# Side-chain replacements in a nanobody against a BlaI/MecI/CopY family regulator

The target was a bacterial transcriptional regulator of the BlaI/MecI/CopY family. Its modelled binding site was largely helical, with aromatic and aliphatic side chains lying among charged ones, and extended to the N-terminus and a stretch nearer the C-terminus.

Target sequence: MKPTDAELEILHVLWANGPSTVRQVHENLSQSRDIGYTTALKLMQIMHEKGLLTRDTDPERNSRSHTYSAAVTEEDTQRGLVDRFVETAFRGSASKLVMQVLGQHKASRQELDEIKDLLSRLDSE

Starting nanobody (VHH), 115 residues: QLQLVESGGGLVQAGGSMRLSCAASRNIRFLAVGWHRQAPGKQRELVAKILNILSAYADSVKGRFTISRDNTKNTVYLQMNSLKVEDTAVYYCAAENLSSGKEYWGQGTQVTVSS

The two are predicted to dock like this:
């Protein structure tokens, strides 16, 4: 599934805080930007329909108080973004990415770790 | 929905340095953000792009330009060193959601390198 920008923000809240109601997600998003409760509700309902979220079916809860969880992990989501970045920026060539990063004498530990993860995925395939 | 505002452009002598900034109106943590440039009579070309901590550069600017970002300020920077007359162009900030393909573009800022 291909999450939009707004959907990624909601996923980020759920990855950080765990299962949450729409109100809890809305309160978190409102700390950093102006977003309406109804907008958050519609987005999370659509995300559940798209398979990006799961919804708690606790029989003791009314439909107004559903608890949502991310149906995709942050790790898998970020890997997908990195794969598309390599595809679009390096024509799918991991070796070009590696050579570009190594050619920068200031490569960070985080950049090197991302490259190691990418190389590990290529070896297992 | 996402607004990108460039700043920092202007006139600079060859061999000089300049830093461009691109301020985003909201969180850019999951976006690929970068700079494109268009010289008169030429096609717009990618200069540099960053996703999280990974960056990519056009061959013509490698070693001279550095892209970076500050997620707390939702801002992406392009440090341009050892500028050449050939770097003269309008520089555009662009952001892309690589999952959905949605693109966002700034209005552009002029960089003029004089000899």
């Amino acid at each position: 599934m291909k999450p939009t920008d707004a959907e990624l923000e909601i996923l980020h809240v759920l990855w950080a805080n765990g299962p949450s109601t729409v109100r809890q997600v809305h309160e978190n998003l409102s700390q950093s930007r102006d977003i309406g409760y109804t907008t958050a509700l519609k987005l999370m309902q659509i995300m559940h329909e798209k398979g990006l979220l799961t919804r708690d079916t606790d029989p003791e809860r009314n439909s107004r108080s559903h608890t949502y969880s991310a149906a995709v992990t942050e790790e898998d989501t970020q890997r997908g973004l990195v794969d598309r970045f390599v595809e679009t920026a390096f024509r799918g060539s991991a070796s070009k990415l590696v050579m570009q990063v190594l050619g920068q004498h200031k490569a960070s530990r985080q950049e090197l770790d991302e490259i190691k993860d990418l190389l590990s995925r290529l070896d297992s395939e | 929905q996402l607004q990108l505002v460039e700043s920092g452009g202007g006139l600079v002598q060859a061999g000089g340095s300049m830093r461009l900034s691109c301020a985003a109106s909201r969180n850019i943590r999951f976006l690929a953000v970068g700079w494109h440039r268009q010289a008169p009579g030429k096609q717009r070309e990618l200069v540099a792009k960053i996703l999280n901590i990974l960056s990519a550069y056009a061959d013509s600017v490698k070693g001279r330009f550095t892209i970076s970002r500050d997620n707390t300020k939702n801002t992406v920077y392009l440090q341009m060193n050892s500028l050449k007359v050939e770097d003269t162009a309008v520089y555009y900030c662009a952001a892309e959601n690589l999952s959905s393909g949605k693109e966002y573009w700034g209005q552009g800022t002029q960089v003029t390198v004089s000899s």

All structures and outcomes here were computed predictions, and no affinity was measured. Residues are numbered sequentially along each chain, without an antibody numbering scheme. Each mutant was built on the running best, initially the starting nanobody, and compared with it.

## 1. S55A

Binder S55, in CDR2, only grazed target F85, F90, Q100, Q104 and E111. When S55A was introduced, predicted binding held about steady, and the starting design remained the running best. Alanine still brushed target F85, F90 and Q100, while binder R29 lost its hydrogen bond to target H12. The serine hydroxyl probably contributed little.

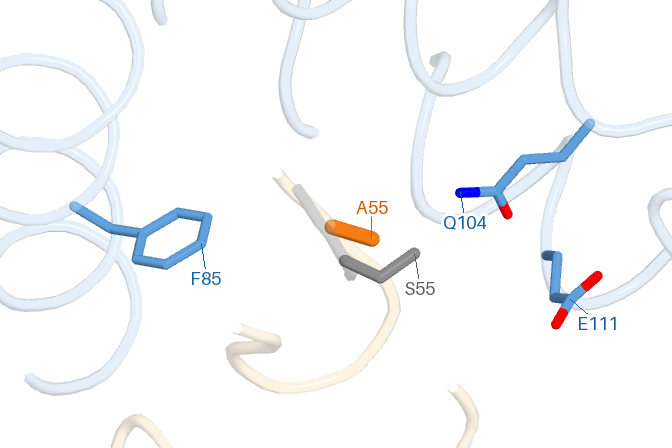
S55A, with the old side chain in gray, the new one in orange, and target F85, Q104 and E111 in blue. In every panel, a dashed line is a polar contact in that particular model; some don't hold up in repeat predictions, and the text doesn't count them.

## 2. L51S

Binder L51, in CDR2, rested against target L81, V82 and F85, a hydrophobic helical patch. The binder with L51S was expected to bind about as avidly as the running best, and leucine stayed. Serine reached only F85, but binder A32 now met that ring too, perhaps offsetting the loss.

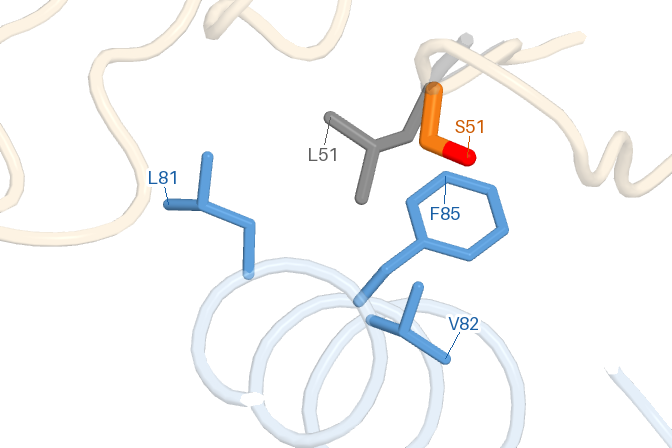
L51S beside target L81, V82 and F85.

## 3. S99D

Binder S99, in CDR3, lay against target K2. When S99D was applied, the modelled interaction weakened, so serine was retained. The mutant could not be placed reliably on the target, leaving no contacts to explain the result. An acid near a lysine looks attractive, but proximity does not guarantee a salt bridge.

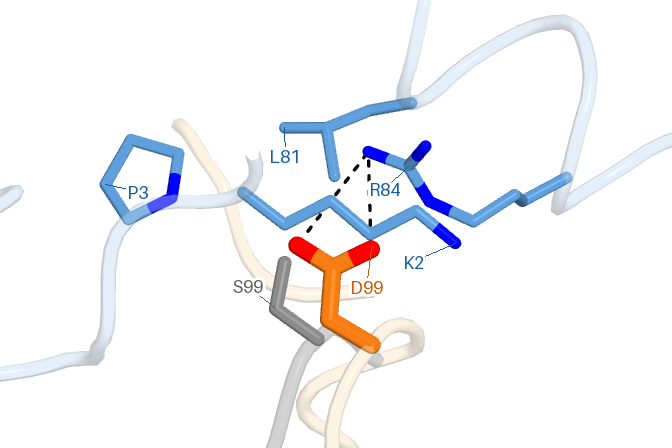
S99D with target K2, P3, L81 and R84.

## 4. Y104H

Binder Y104, in CDR3, leaned on target D5 and hydrogen-bonded to it. With Y104H introduced, predicted binding improved, and this mutant became the running best.

Histidine kept the hydrogen bond while the nanobody shifted. Binder K49 gained a hydrogen bond to target T88, and the backbones of binder I53 and S55 paired with those of target Q100 and V98, respectively. Binder R26 lost its salt bridge to target D5, and I53 left target Q110 and E114. The benefit may have come from the repositioning that a smaller ring allowed.

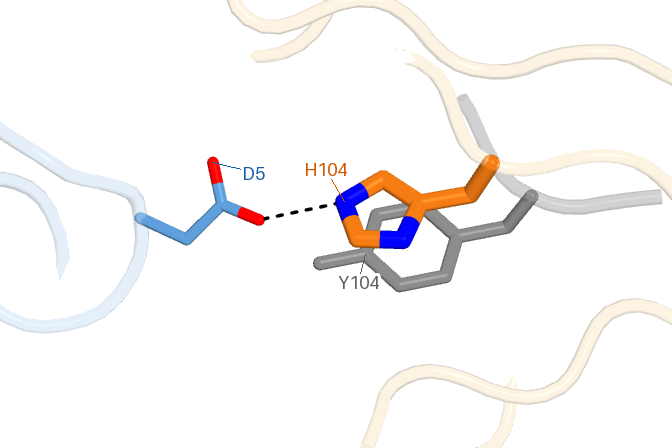
Y104H next to target D5.

## 5. H104K

Binder H104 held a hydrogen bond to target D5. The binder with H104K was predicted to bind less avidly than the running best, and histidine stayed. No dependable model of the complex emerged. Lysine could in principle pair with aspartate, so complementary charge alone was apparently insufficient here.

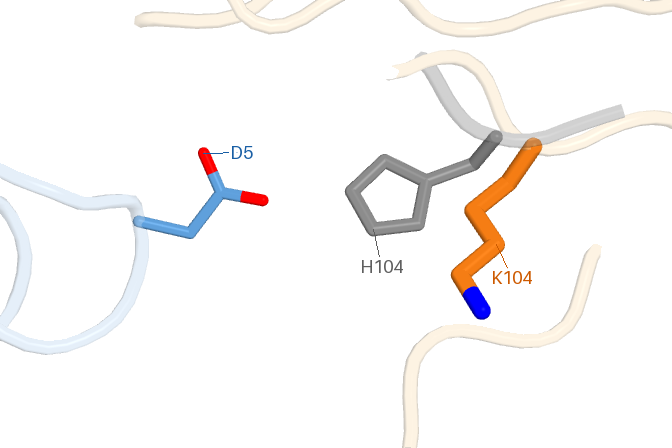
H104K next to target D5.

## 6. S99N

In the running best, binder S99 still touched target K2. Applying S99N weakened the computed interaction, and the replacement was dropped.

Asparagine kept that contact and hydrogen-bonded to the backbone of target P3, while binder R26 formed a salt bridge with target E9. However, hydrogen bonds from binder K49, Y57 and I67 to target T88, S95 and Q100, respectively, disappeared. Those losses may have outweighed the gains.

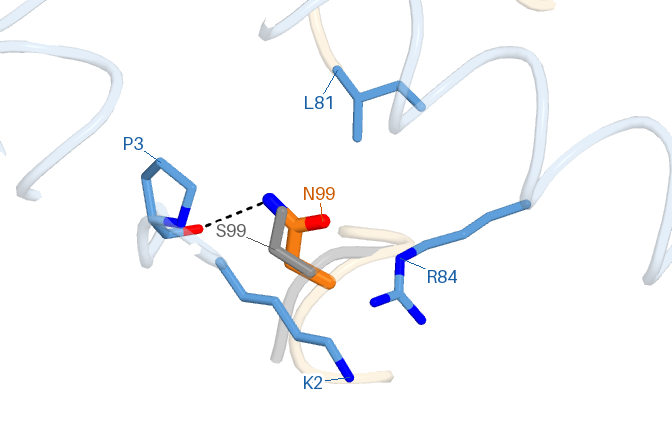
S99N with target K2, P3, L81 and R84.

## 7. A32W

Binder A32, in CDR1, made only glancing contact with target F85. When A32W was introduced, predicted binding declined sharply, and alanine was kept. The mutant had no trustworthy binding orientation. A plausible inference is that the bulky indole needed more room than the target helix left.

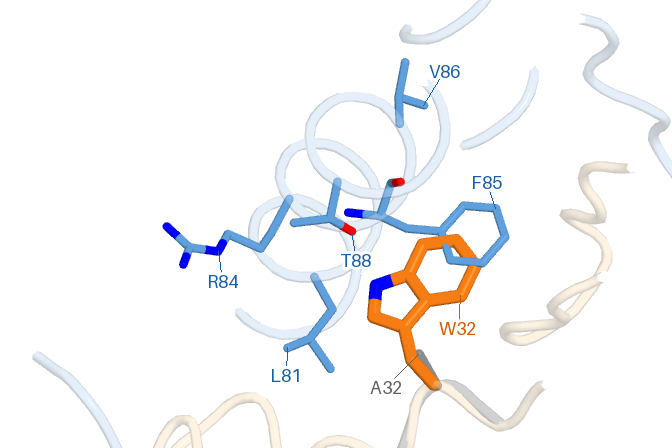
A32W laid onto the earlier design's pose, with target L81, R84, F85, V86 and T88.

## 8. I53S

Binder I53, in CDR2, contacted target M99, Q100 and E111 and shared a backbone hydrogen bond with Q100. The binder with I53S was expected to bind more avidly, making I53S/Y104H the running best.

The nanobody moved again. Serine touched target Q110 and hydrogen-bonded to target E114 and the backbone of E111. Binder N52 and L54 also engaged E114, although hydrogen bonds to target T88 and V98 were lost. A small hydroxyl-bearing residue probably suited these acidic neighbours better than a branched hydrocarbon did.

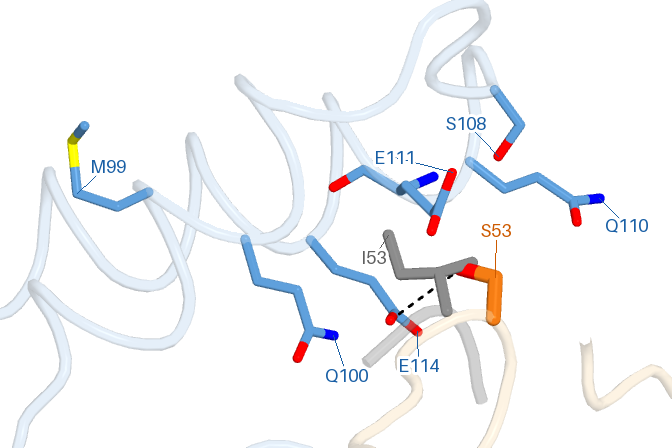
I53S among target M99, Q100, Q110, E111 and E114.

## 9. L51I

Binder L51 still sat against target L81, V82 and F85. When L51I was applied, the predicted interaction became far weaker, and leucine remained. The complex was too uncertain for contacts to be read. Isoleucine matches leucine in size but branches closer to the backbone, which may have crowded the patch or disturbed CDR2.

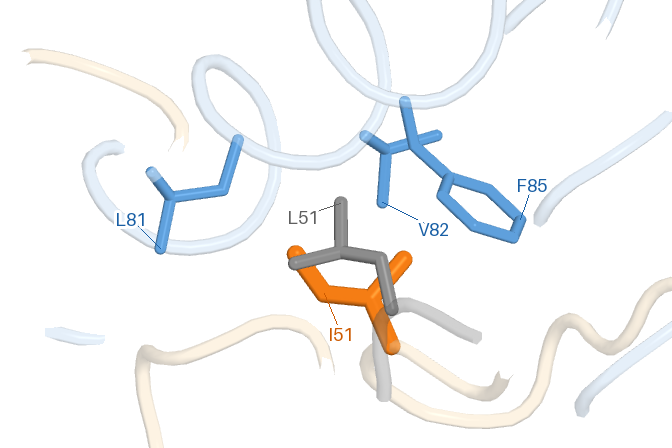
L51I beside target L81, V82 and F85.

## 10. R26Y

Binder R26, in CDR1, held its positive charge close to that of target R33. Introducing R26Y lowered predicted binding, so arginine stayed.

Tyrosine lay against R33, and binder K49 regained its hydrogen bond to target T88. But binder F30, L51 and N52 lost contacts with target L81, V82 and Q78, respectively. Relieving an apparent repulsion seemed to cost packing elsewhere.

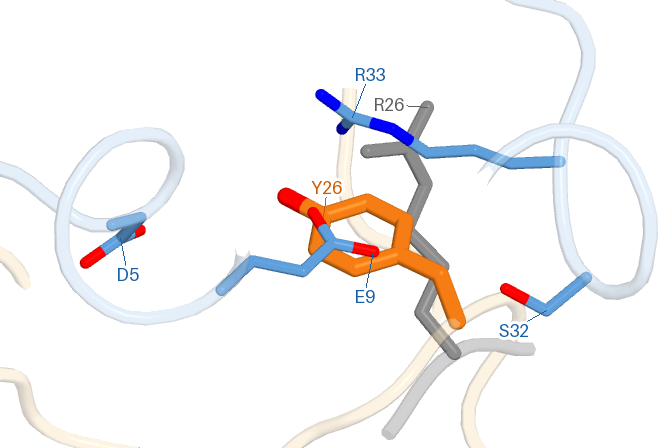
R26Y with target D5, E9, S32 and R33.

## 11. L51M

Binder L51 covered the patch formed by target L81, V82 and F85. The binder with L51M was predicted to bind less avidly than the running best and was set aside. Methionine reached the same residues, binder L54 gained target I115, and binder R29 lost its packing against target H12. These small changes did not clearly explain the decline.

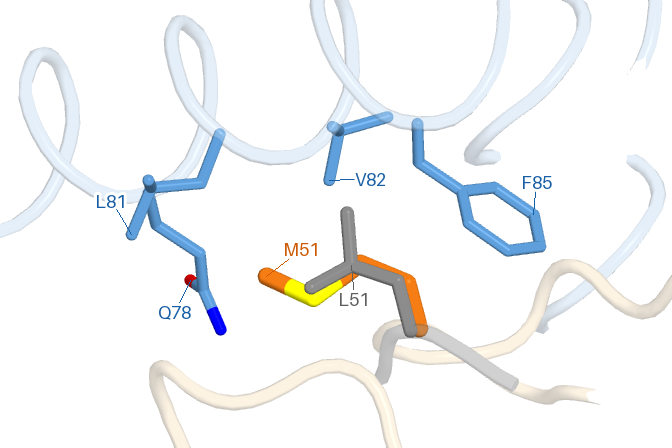
L51M beside target Q78, L81, V82 and F85.

## 12. S99K

Binder S99 had target K2 as its packing partner. With S99K applied, the modelled interaction weakened greatly, and the running best stood. No reliable arrangement of the two proteins was obtained. Repulsion from target K2 or R84 may have contributed, although charge could not account for aspartate and asparagine also faring poorly.

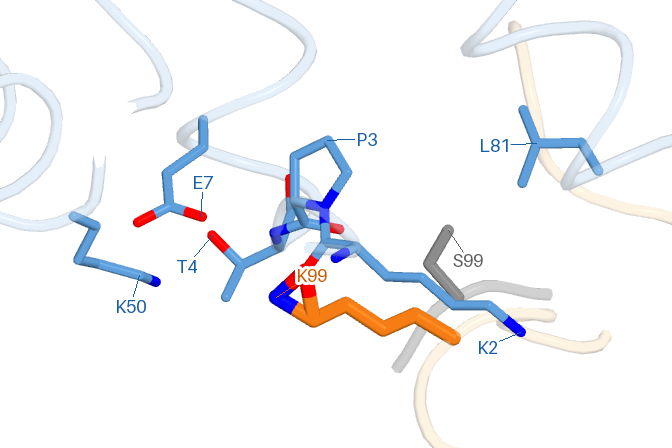
S99K with target K2, P3, T4, E7, K50 and L81.

## 13. S99D

Binder S99, beside target K2, was again replaced with aspartate, now in the I53S/Y104H background. On introducing S99D, predicted binding fell steeply, and serine was kept. Aspartate touched K2 without forming a salt bridge, and binder R26 gained contact with target E9. Since both charges had fared badly, the cost of stripping water from a strongly polar group was a possible cause.

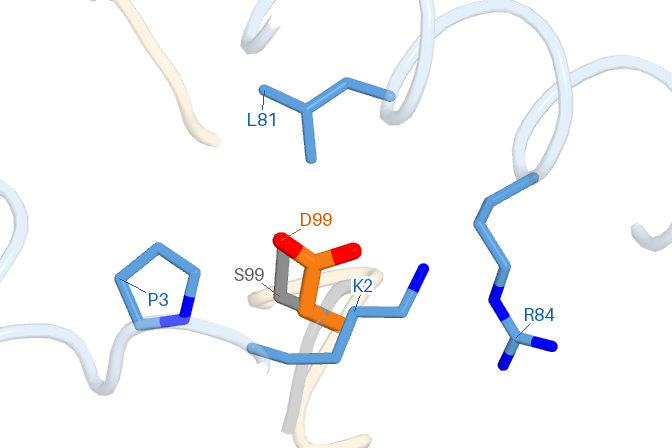
S99D with target K2, P3, L81 and R84.

## 14. S99F

The short side chain of binder S99 reached only target K2. The binder with S99F was expected to bind more avidly, and I53S/S99F/Y104H became the running best.

Phenylalanine nestled among target K2, P3, L8, T77, G80, L81 and R84, spanning the N-terminus and neighbouring helices. It probably filled a largely nonpolar recess that serine had left empty. Such a recess would also account for the results with aspartate, asparagine and lysine.

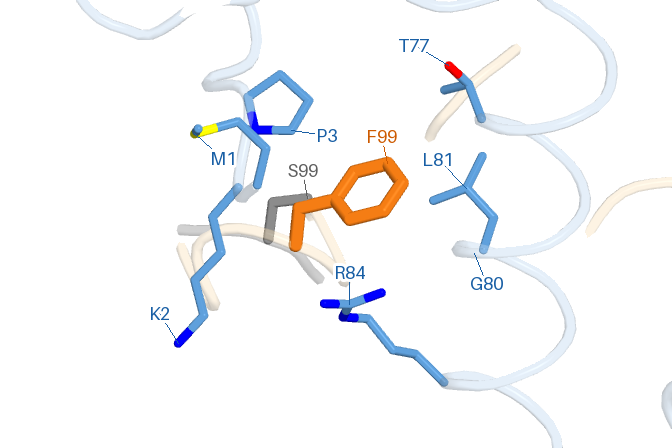
S99F among target M1, K2, P3, T77, G80, L81 and R84.

## 15. F99N

Binder F99 occupied the recess lined by target residues including P3, L8 and L81. When F99N was applied, the computed interaction weakened markedly, so phenylalanine stayed. Asparagine retained only the packing against target K2 and added a hydrogen bond to the P3 backbone. That bond was apparently a poor substitute for burying an aromatic ring.

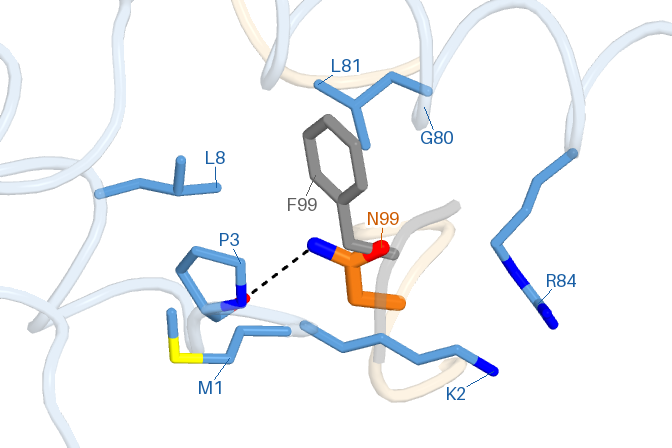
F99N among target M1, K2, P3, L8, G80, L81 and R84.

## 16. Y57M

Binder Y57, in CDR2, skimmed target K96 and Q100. With Y57M introduced, predicted binding was about level, and the replacement was not carried forward. The methionine backbone hydrogen-bonded to that of target V98, while binder I50 and S53 engaged target L102. Contacts with this stretch varied among mutants, so new ones there were probably weak evidence of a better fit.

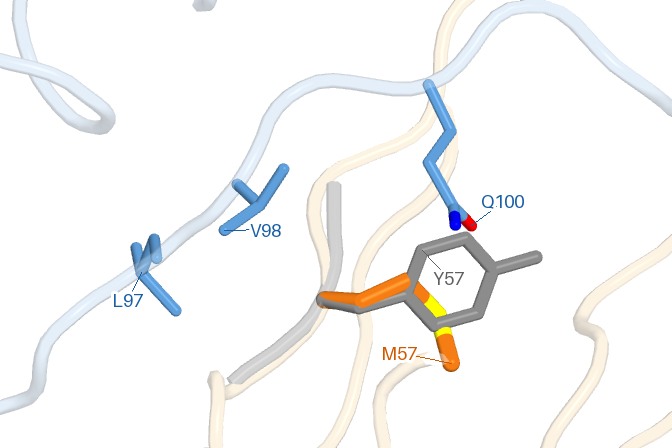
Y57M near target L97, V98 and Q100.

## 17. F30Q

Binder F30, in CDR1, pressed against target L8, H12, W15 and L81. The binder with F30Q was predicted to bind less avidly than the running best, which kept its phenylalanine.

Glutamine still touched L8 and hydrogen-bonded to target H12 and Q78, but no longer packed against W15 or L81. Elsewhere, binder D59 formed a salt bridge with target K96, which also came near the like charge of binder K62. The polar gains probably could not repay the lost hydrophobic contact.

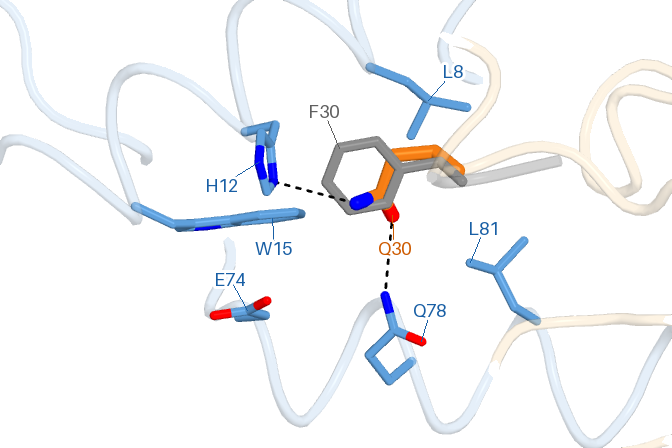
F30Q with target L8, H12, W15, E74, Q78 and L81.

## 18. K49A

Binder K49, in CDR2, lay against target F85. When K49A was applied, the modelled interaction persisted almost unchanged, and lysine was retained. Alanine still touched F85, as binder A32 now did, suggesting that neither the length nor the charge of lysine was needed.

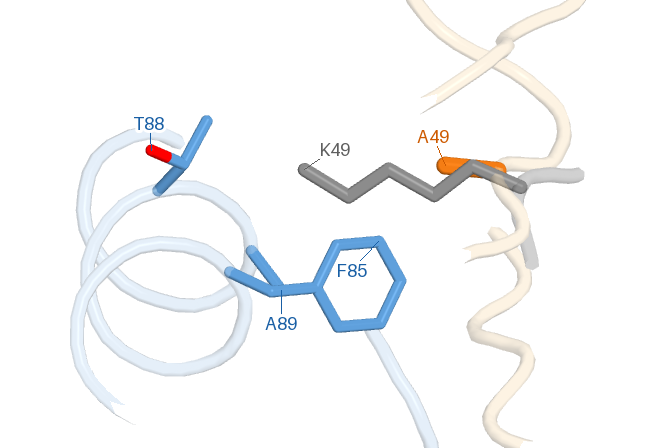
K49A beside target F85, T88 and A89.

## 19. H104S

Binder H104 remained hydrogen-bonded to target D5. After H104S was introduced, predicted binding held roughly steady, and histidine stayed. Serine made no lasting contact with the target, while binder S53 gained one with target H105. The bond to D5 therefore seemed dispensable, consistent with Y104H having helped mainly by removing tyrosine's bulk.

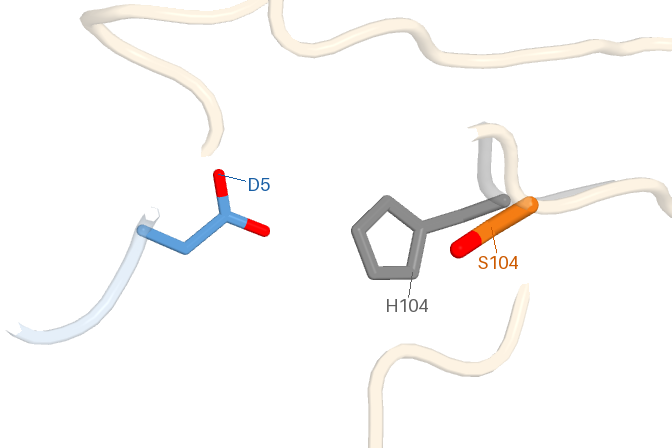
H104S next to target D5.

## What the predictions favored

The best design of the series carried I53S/S99F/Y104H. Its predicted binding was far better than that of the start, and its interface was modelled with confidence.

Final sequence: QLQLVESGGGLVQAGGSMRLSCAASRNIRFLAVGWHRQAPGKQRELVAKILNSLSAYADSVKGRFTISRDNTKNTVYLQMNSLKVEDTAVYYCAAENLFSGKEHWGQGTQVTVSS

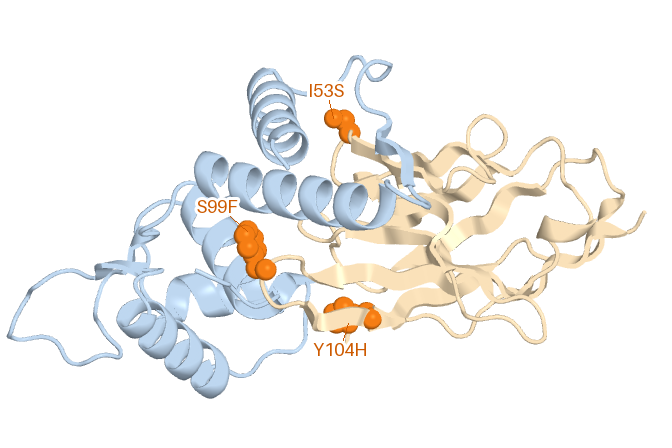
The whole final complex, with the target in pale blue, the binder in pale orange and the side chains changed by I53S/S99F/Y104H as orange spheres.

The predictions favored hydrophobic coverage of the target's helices. Binder F99 filled the space around target P3, L8 and L81, and binder F30 covered target L8, H12, W15 and L81. Phenylalanine outperformed every polar alternative tried at these positions. Binder L51, L54 and L98 gathered around target F85, although the last two were never varied. Shape seemed to matter at binder position 51, where leucine beat methionine and especially isoleucine, yet serine was tolerated in the starting background.

Around this core, smaller polar residues were preferred to the originals at binder positions 53 and 104. Serine suited position 53, though its partners varied, and in the final model it made a backbone hydrogen bond with target Q104. Histidine and serine served about equally at binder position 104. Binder N52 hydrogen-bonded to target Q78, and binder N97 to target P3 and D5, but neither was tested. Binder positions 49, 55 and 57 each tolerated the one replacement tried.

The binder changes to avoid, on these predictions, were a charged residue or asparagine at 99, glutamine at 30, isoleucine or methionine at 51, tryptophan at 32, lysine at 104 and tyrosine at 26. Where hydrophobic packing by a phenylalanine was traded for new hydrogen bonds, the predictions favored keeping the ring.